The starting design is a 126-residue nanobody, modelled against a bacterial DNA-binding transcriptional regulator of the ArsR family. It sits mainly on its CDR2 and CDR3 loops, which cover a patch of helices and loops on the target.

Target sequence: MARPRREADAEPIDLLLHALGDPTRRRMIERLGQRPHAVSALADLAGITLTAVGQHIRVLEEAGLVTSSKLGRVRSCQLDHGGLKIVEQWLSARRSAWDRRLDALGSVLSGQ

Starting nanobody: QVQLVESGGGLVQAGDSLRLSCAASGRTFSDYPIGWFRQALGKEREFVAVITFSGKFAYYTDSVKGRFTISRDNAKNTVYLQMNSLKPEDTAVYYCARRKTKGINGIFDEEGYAYWGQGTQVTVSS

Predicted structure:
Amino acid sequence: MARPRREADAEPIDLLLHALGDPTRRRMIERLGQRPHAVSALADLAGITLTAVGQHIRVLEEAGLVTSSKLGRVRSCQLDHGGLKIVEQWLSARRSAWDRRLDALGSVLSGQ
Amino acid sequence: QVQLVESGGGLVQAGDSLRLSCAASGRTFSDYPIGWFRQALGKEREFVAVITFSGKFAYYTDSVKGRFTISRDNAKNTVYLQMNSLKPEDTAVYYCARRKTKGINGIFDEEGYAYWGQGTQVTVSS
Repeated sequence: MARPRREADAEPIDLLLHALGDPTRRRMIERLGQRPHAVSALADLAGITLTAVGQHIRVLEEAGLVTSSKLGRVRSCQLDHGGLKIVEQWLSARRSAWDRRLDALGSVLSGQ
Repeated sequence: QVQLVESGGGLVQAGDSLRLSCAASGRTFSDYPIGWFRQALGKEREFVAVITFSGKFAYYTDSVKGRFTISRDNAKNTVYLQMNSLKPEDTAVYYCARRKTKGINGIFDEEGYAYWGQGTQVTVSS
């Protein structure tokens, strides 16, 4: 059952998970991980229109996953490591919680 | 080029509500997150709230969660801070500011903001 989310309860990870929840945007991230690309090249690589890729870029920009800039006469898009760091930190925090549960189990089994 | 003007401050009693507005003149307001900060007498300026450029996501300092709501109207180049259940501890000069970047990275840090308004005084008496 989906619960309505109050604006006051929003977390930065929510925006990042929304941005990464689309297969086209994940493919764009994969390509940008290799090198920066012109916006037109991303549209070609993703097999979508310039308008559609522009919409995806704005979602990724809002999440802090990409930035765009002019390089000469061409608008180029590149990864922004800040957004990826937020996702990594969130995952790391959850792994640390799991590790503490395993440590607690280990103590019980060893009689600690 | 970009100017931000706060309005809506004043003197109110504890428990009252107040709505602040942040109006922008200039361009690209709708492309960036906008935040509210406050500075009480003798204290450092502190983060209050921020809204993403789409208006879909908002983040708040813990002391105002559930009481304050930030919103934006990009057609009017305006951001609002609705402040309910005001407390004497909310007394401060409130500033709006535009982010230097479009994303949420470091969104709570004052150094990531440019184009600060002049501030509007909010005073909450007991």

Numbering runs sequentially along each chain, without an antibody scheme. In CDR2, Thr52, Ser54 and the backbone of Phe53 hydrogen-bond to target Glu62, while binder residues Phe57 to Tyr60 lie along the target's N-terminal stretch. In CDR3, Ile104 rests in a hydrophobic patch, and Asn105 hydrogen-bonds to target Asp80 and nearby backbone.

All structures and outcomes here are computed predictions, untested by experiment. Each variant is made from, and compared with, the parent sequence, meaning the best design so far.

What does changing binder phenylalanine 53 to lysine mean for binding?

Prediction: Greatly reduced binding. Phe53 lies against target Arg58 and Glu62, whereas the lysine variant has no reliable pose. Losing the ring and bringing a positive charge near Arg58 may both contribute.

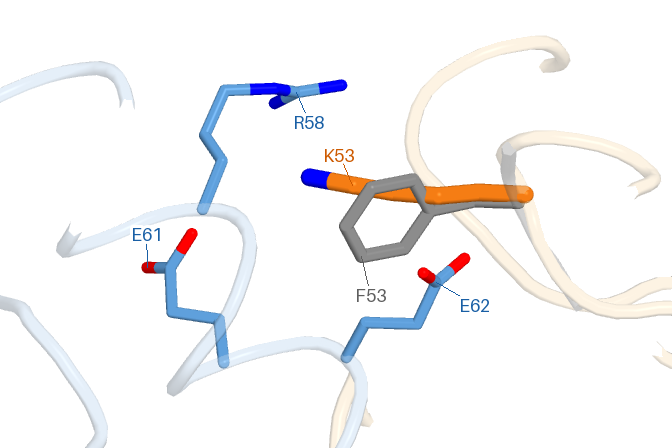
Phenylalanine 53 (gray) to lysine (orange), laid onto the parent's pose, with target Arg58, Glu61 and Glu62 in blue. Here and below, any dashes link polar atoms that lie close in one sampled model; the text follows the consensus of the predictions, so the two can differ.

Does isoleucine 104 to phenylalanine make a better binder than the parent sequence?

Prediction: No, a far poorer one. Ile104 fits among target Pro12, Leu15, Leu16, Ala63 and Ile86, and shares a backbone hydrogen bond with Glu62. The variant cannot be placed with confidence, which suggests that the ring, though hydrophobic, is too bulky.

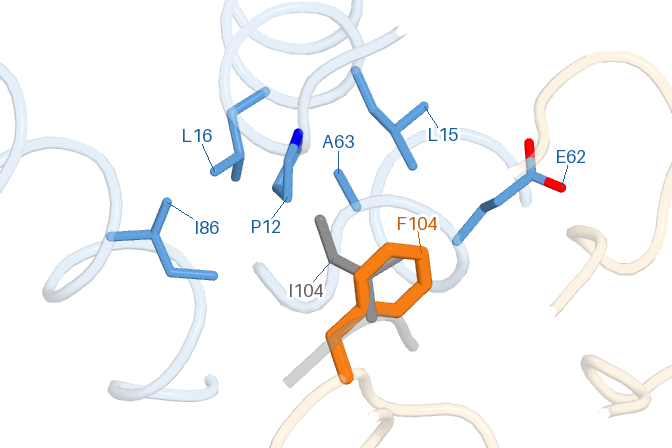
Isoleucine 104 to phenylalanine, laid onto the parent's pose, with target Pro12, Leu15, Leu16, Ala63 and Ile86.

Is phenylalanine 108 to tryptophan expected to increase affinity?

Prediction: No; little change is expected. Phe108 touches target Pro12, while the tryptophan meets Arg5 in a shifted pose. Gains and losses elsewhere may cancel: binder Tyr59 finds a hydrogen bond to target Asp14, for example, while binder Ile104 leaves target Leu16. The edit is not kept.

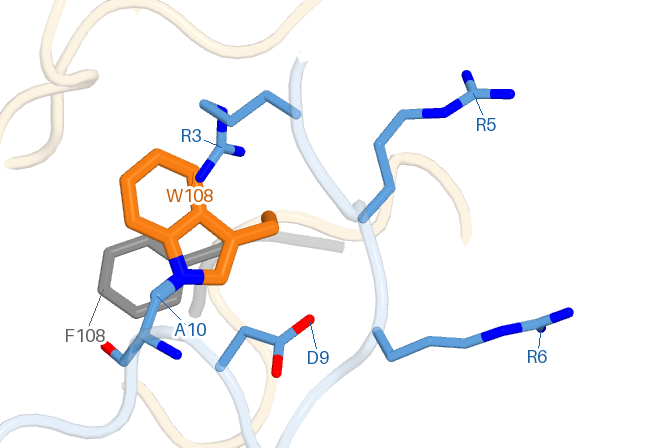
Phenylalanine 108 to tryptophan, with the parent laid onto the new pose near target Arg3, Arg5, Arg6, Asp9 and Ala10.

In which direction does phenylalanine 53 to proline push binding?

Prediction: Downward. The pose shifts, and proline still touches target Glu62 but loses the backbone hydrogen bond to it, along with the packing against Arg58. Proline has a short reach and no backbone NH, which could explain both losses.

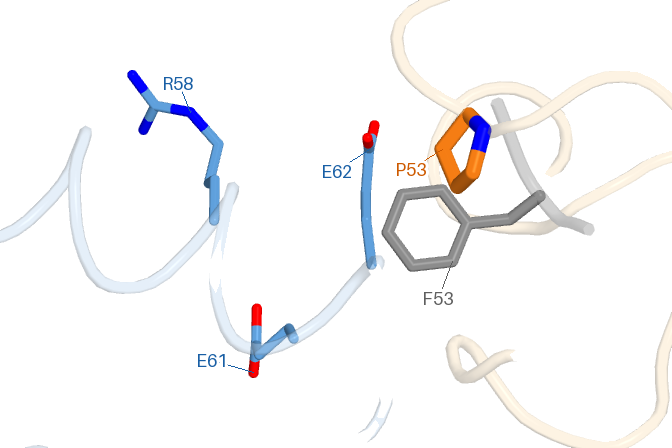
Phenylalanine 53 to proline, beside target Arg58, Glu61 and Glu62.

What is the consequence for binding of isoleucine 104 to glycine?

Prediction: Reduced binding. Isoleucine fills the hydrophobic patch, but glycine holds no lasting contact with the target, and the nanobody moves. The side chain probably helps anchor CDR3.

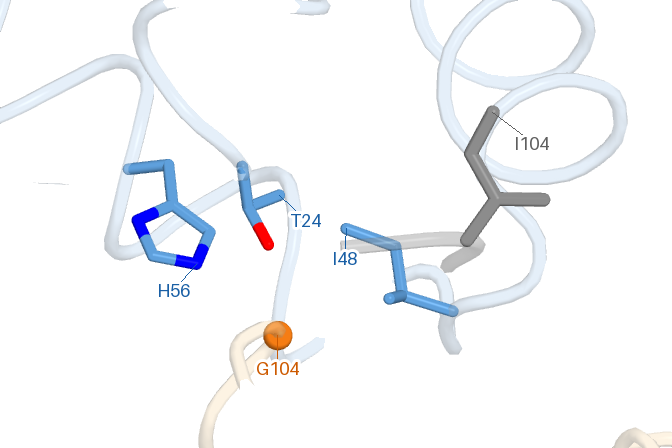
Isoleucine 104 to glycine, with the parent laid onto the new pose and target Thr24, Ile48 and His56 drawn.

Is the phenylalanine 53 to leucine variant a better binder than its parent?

Prediction: No, a poorer one. Leucine keeps the packing against target Arg58 and Glu62 and the backbone hydrogen bond, although the pose shifts. The contacts do not explain the drop; perhaps a flat ring suits these long side chains better.

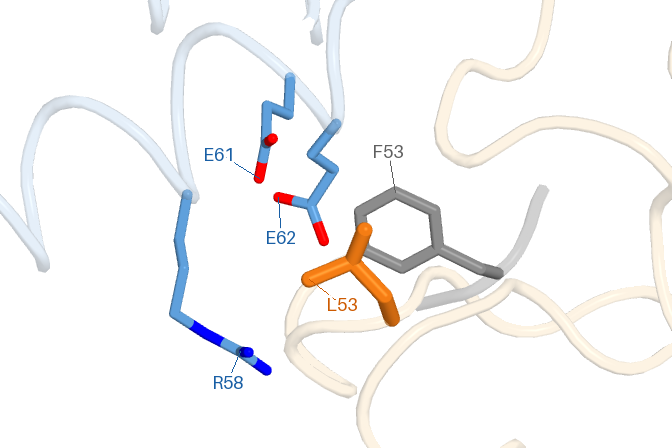
Phenylalanine 53 to leucine, beside target Arg58, Glu61 and Glu62.

Should we expect phenylalanine 53 to valine to raise affinity?

Prediction: No; a large decrease is expected. No dependable pose emerges. Valine is short and branches close to the backbone, so it may be unable to span target Arg58 and Glu62 as the ring does.

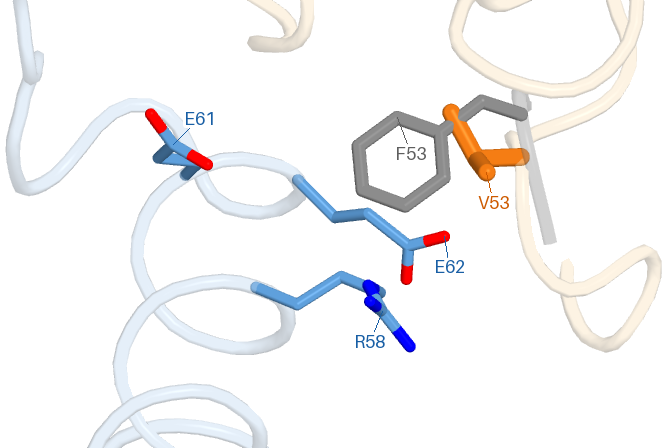
Phenylalanine 53 to valine, with target Arg58, Glu61 and Glu62.

Which way does binder alanine 58 to lysine move binding?

Prediction: Nowhere; it stays about level. Alanine touches target Glu7, but lysine makes no stable contact, despite its opposite charge. A nearby acid does not guarantee a salt bridge, and the parent sequence stands.

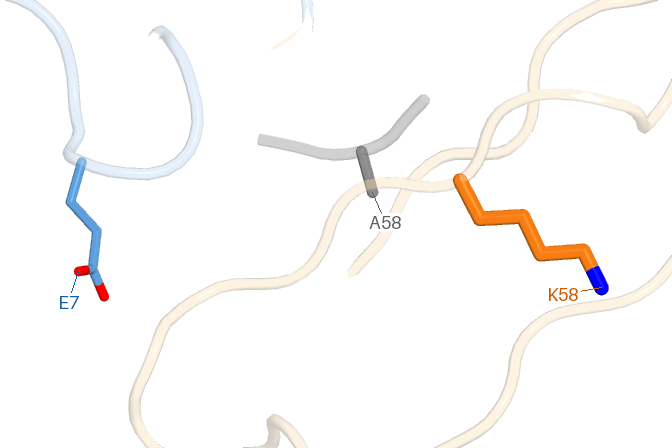
Binder alanine 58 to lysine, near target Glu7.

How does phenylalanine 53 to glutamate affect binding?

Prediction: It reduces binding. In a shifted pose, glutamate keeps the packing and backbone hydrogen bond with target Glu62 but loses contact with Arg58. Its negative charge now lies close to that of Glu62, so repulsion is a likely cost.

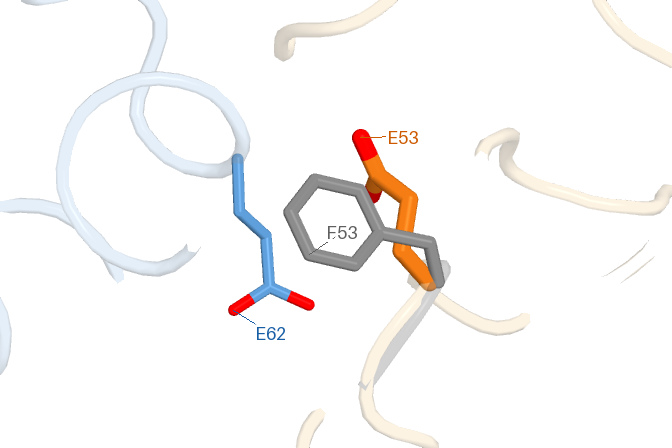
Phenylalanine 53 to glutamate, with the parent laid onto the new pose beside target Glu62.

Does glycine 103 to arginine give a better binder?

Prediction: No, a poorer one. Glycine only grazes target Glu61, Glu62 and Gly64, while arginine rests on Gly64 and forms a salt bridge with Asp80. However, the pose shifts and binder Ile104 loses target Leu16, Ala63 and Ile86. The new bridge seems not to repay that lost packing.

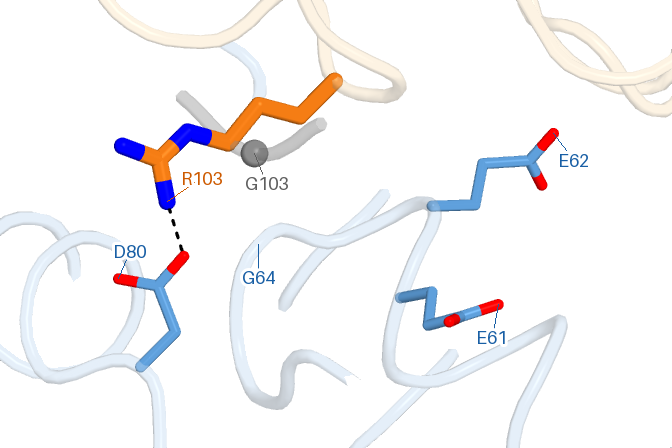
Glycine 103 to arginine, with target Glu61, Glu62, Gly64 and Asp80.

Is phenylalanine 108 to tyrosine expected to increase affinity?

Prediction: No; it should stay about the same. The ring now merely brushes target Pro12, and binder Ile104 loses target Leu16 and Ile86. The contacts leave unclear why this costs so little. Phe108 stays.

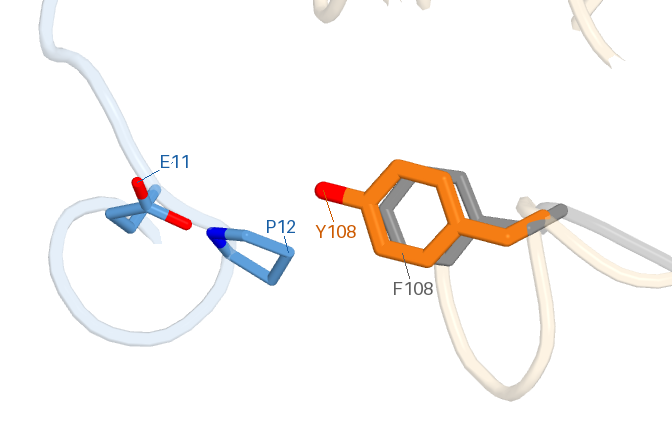
Phenylalanine 108 to tyrosine, near target Glu11 and Pro12.

In which direction does phenylalanine 57 to tyrosine push binding?

Prediction: Upward. Phenylalanine lies against target Asp14 and Leu15; tyrosine keeps only Leu15, and binder Ile104 loses target Ile86. These contacts do not account for the gain, though a hydroxyl may suit this partly polar surface. Tyr57 is carried forward in the new parent sequence.

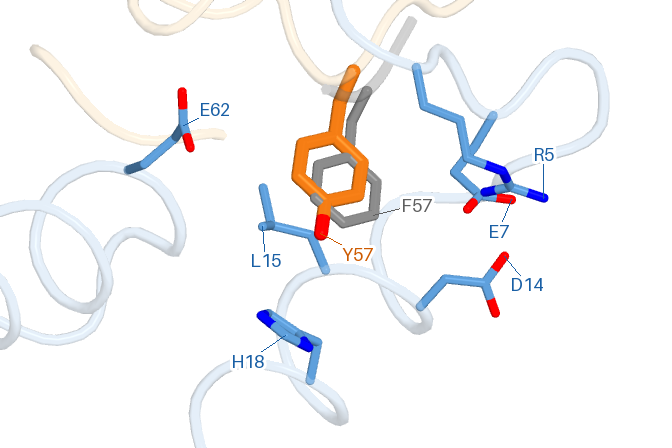
Phenylalanine 57 to tyrosine, with target residues including Asp14, Leu15 and His18.

What does lysine 102 to leucine do to binding?

Prediction: It greatly reduces binding. In this parent, Lys102 only skims target Glu61 and Glu62, yet the leucine variant has no trustworthy pose. Direct contacts offer little explanation. The lysine may complement those acids at a distance or support the shape of CDR3.

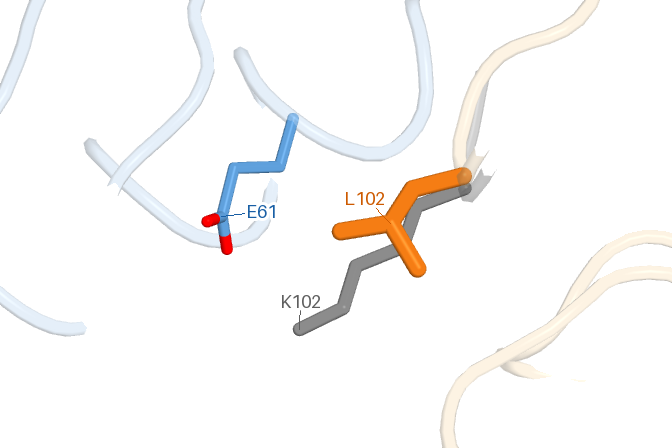
Lysine 102 to leucine, near target Glu61.

Is the isoleucine 104 to tyrosine variant a better binder than the parent sequence?

Prediction: No, a much poorer one. Isoleucine nestles against target Pro12, Leu15, Leu16 and Ala63, while the variant finds no convincing placement. As with phenylalanine, the ring is probably too large, and burying a hydroxyl could add to the cost.

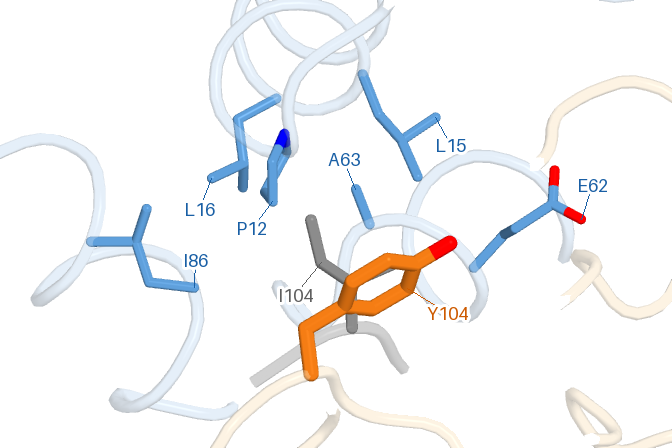
Isoleucine 104 to tyrosine, laid onto the parent's pose, with target Pro12, Leu15, Leu16, Ala63 and Ile86.

Should serine 54 to arginine increase the modelled affinity?

Prediction: No; a large decrease is expected. Serine hydrogen-bonds to target Glu62 through both backbone and side chain. Arginine replaces these bonds with packing and a salt bridge to the same residue, and binder Asn105 loses touch with target Ile86. The close fit of a small hydroxyl appears to matter more than opposite charge.

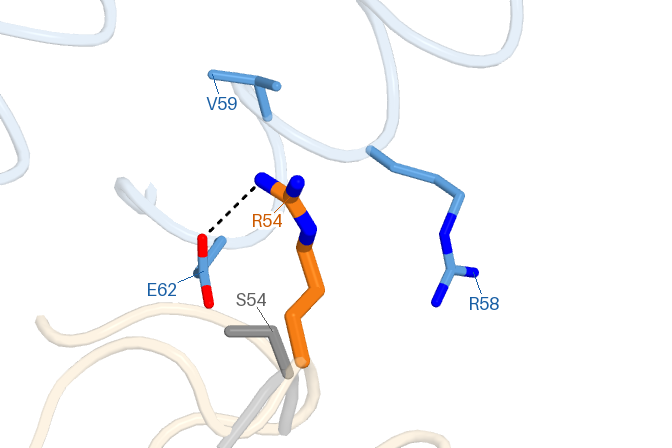
Serine 54 to arginine, with target Arg58, Val59 and Glu62.

Which way does phenylalanine 53 to glycine move binding?

Prediction: Steeply downward. The ring in this parent covers target Arg58, Glu61 and Glu62, whereas glycine hardly reaches the target. Binder Thr52 also loses its hydrogen bond and packing with Glu62, suggesting that the ring helps position its neighbour.

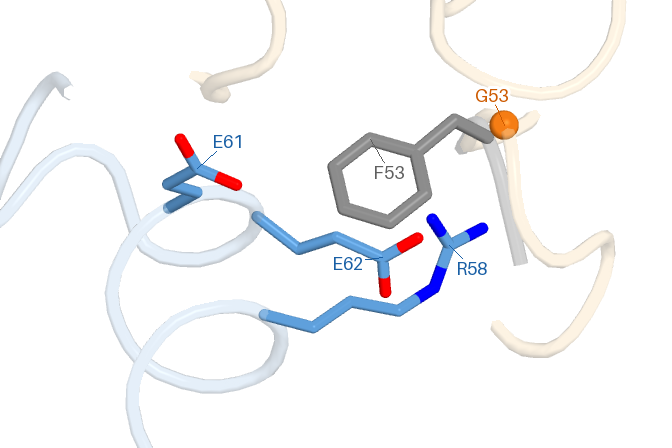
Phenylalanine 53 to glycine, beside target Arg58, Glu61 and Glu62.

What is the consequence for binding of tyrosine 59 to methionine?

Prediction: Enhanced binding. Methionine lies along target Ala10, Glu11 and Pro12, just as tyrosine does. Around it, binder Tyr57 now reaches Ala10, and binder Ala58 forms a backbone-to-backbone hydrogen bond with that residue. Binder Asn105 gains a hydrogen bond to the backbone of target Gly64, while contacts with target Glu61 and Ile86 lapse. The slimmer, flexible side chain may let the backbones draw together. Met59 joins Tyr57 in the parent sequence.

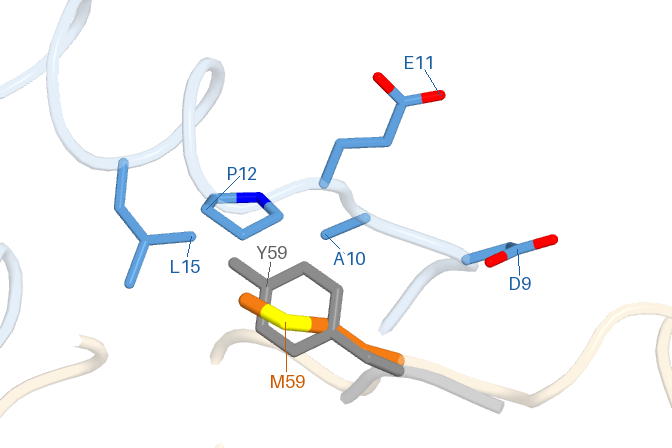
Tyrosine 59 to methionine, with target Asp9, Ala10, Glu11, Pro12 and Leu15.

On this new parent, does phenylalanine 53 to leucine make a better binder?

Prediction: No, again a poorer one. Leucine preserves the packing against target Arg58 and Glu62 and even adds a backbone hydrogen bond to Glu62. The contacts leave the loss unexplained, but its recurrence points to a preference for the ring itself.

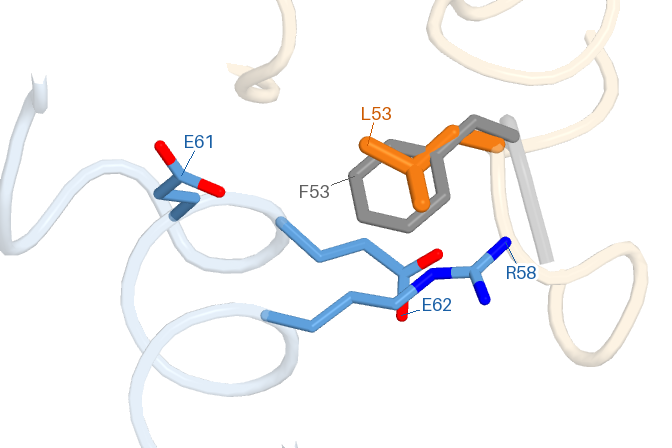
Phenylalanine 53 to leucine, with target Arg58, Glu61 and Glu62.

The best design overall carries phenylalanine 57 to tyrosine and tyrosine 59 to methionine. It is predicted to bind far better than the starting nanobody, and its interface is modelled with confidence.

Final nanobody: QVQLVESGGGLVQAGDSLRLSCAASGRTFSDYPIGWFRQALGKEREFVAVITFSGKYAMYTDSVKGRFTISRDNAKNTVYLQMNSLKPEDTAVYYCARRKTKGINGIFDEEGYAYWGQGTQVTVSS

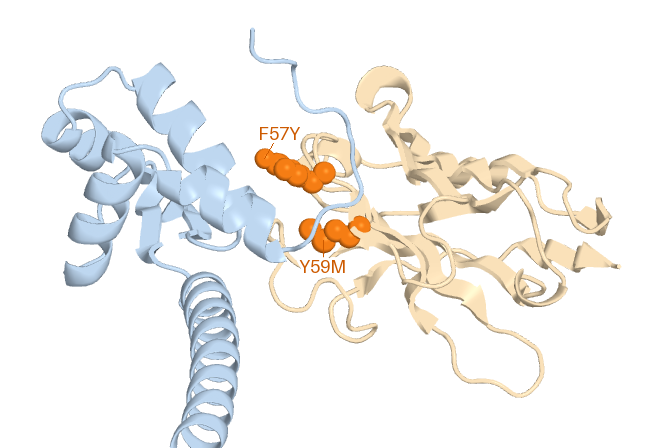
The whole final complex, with the target pale blue, the binder pale orange and the changed side chains, Tyr57 and Met59, as orange spheres.

What, then, does this target want from a binder? Around target Glu62, the predictions favor the flat ring of binder Phe53, which also covers target Arg58, flanked by the small hydrogen-bonding side chains of Thr52 and Ser54. In the target patch formed by Pro12, Leu15, Leu16 and Ala63, they favor the medium-sized aliphatic side chain of binder Ile104, with Asn105 bonding to target Asp80 and backbone alongside. The case for Thr52 and Asn105 rests on contacts alone, since neither is varied. Along the target's N-terminal stretch, the predictions prefer tyrosine at binder position 57 and flexible methionine at 59, while position 108 accepts each aromatic residue tried.

The predictions argue against replacing binder Phe53, putting a ring or glycine at 104, or exchanging Lys102 for leucine. They also discourage adding positive charge simply because the target has acids nearby: lysine at binder position 58 brings no modelled gain, and arginine at 54 or 103 lowers predicted binding even though it forms a salt bridge.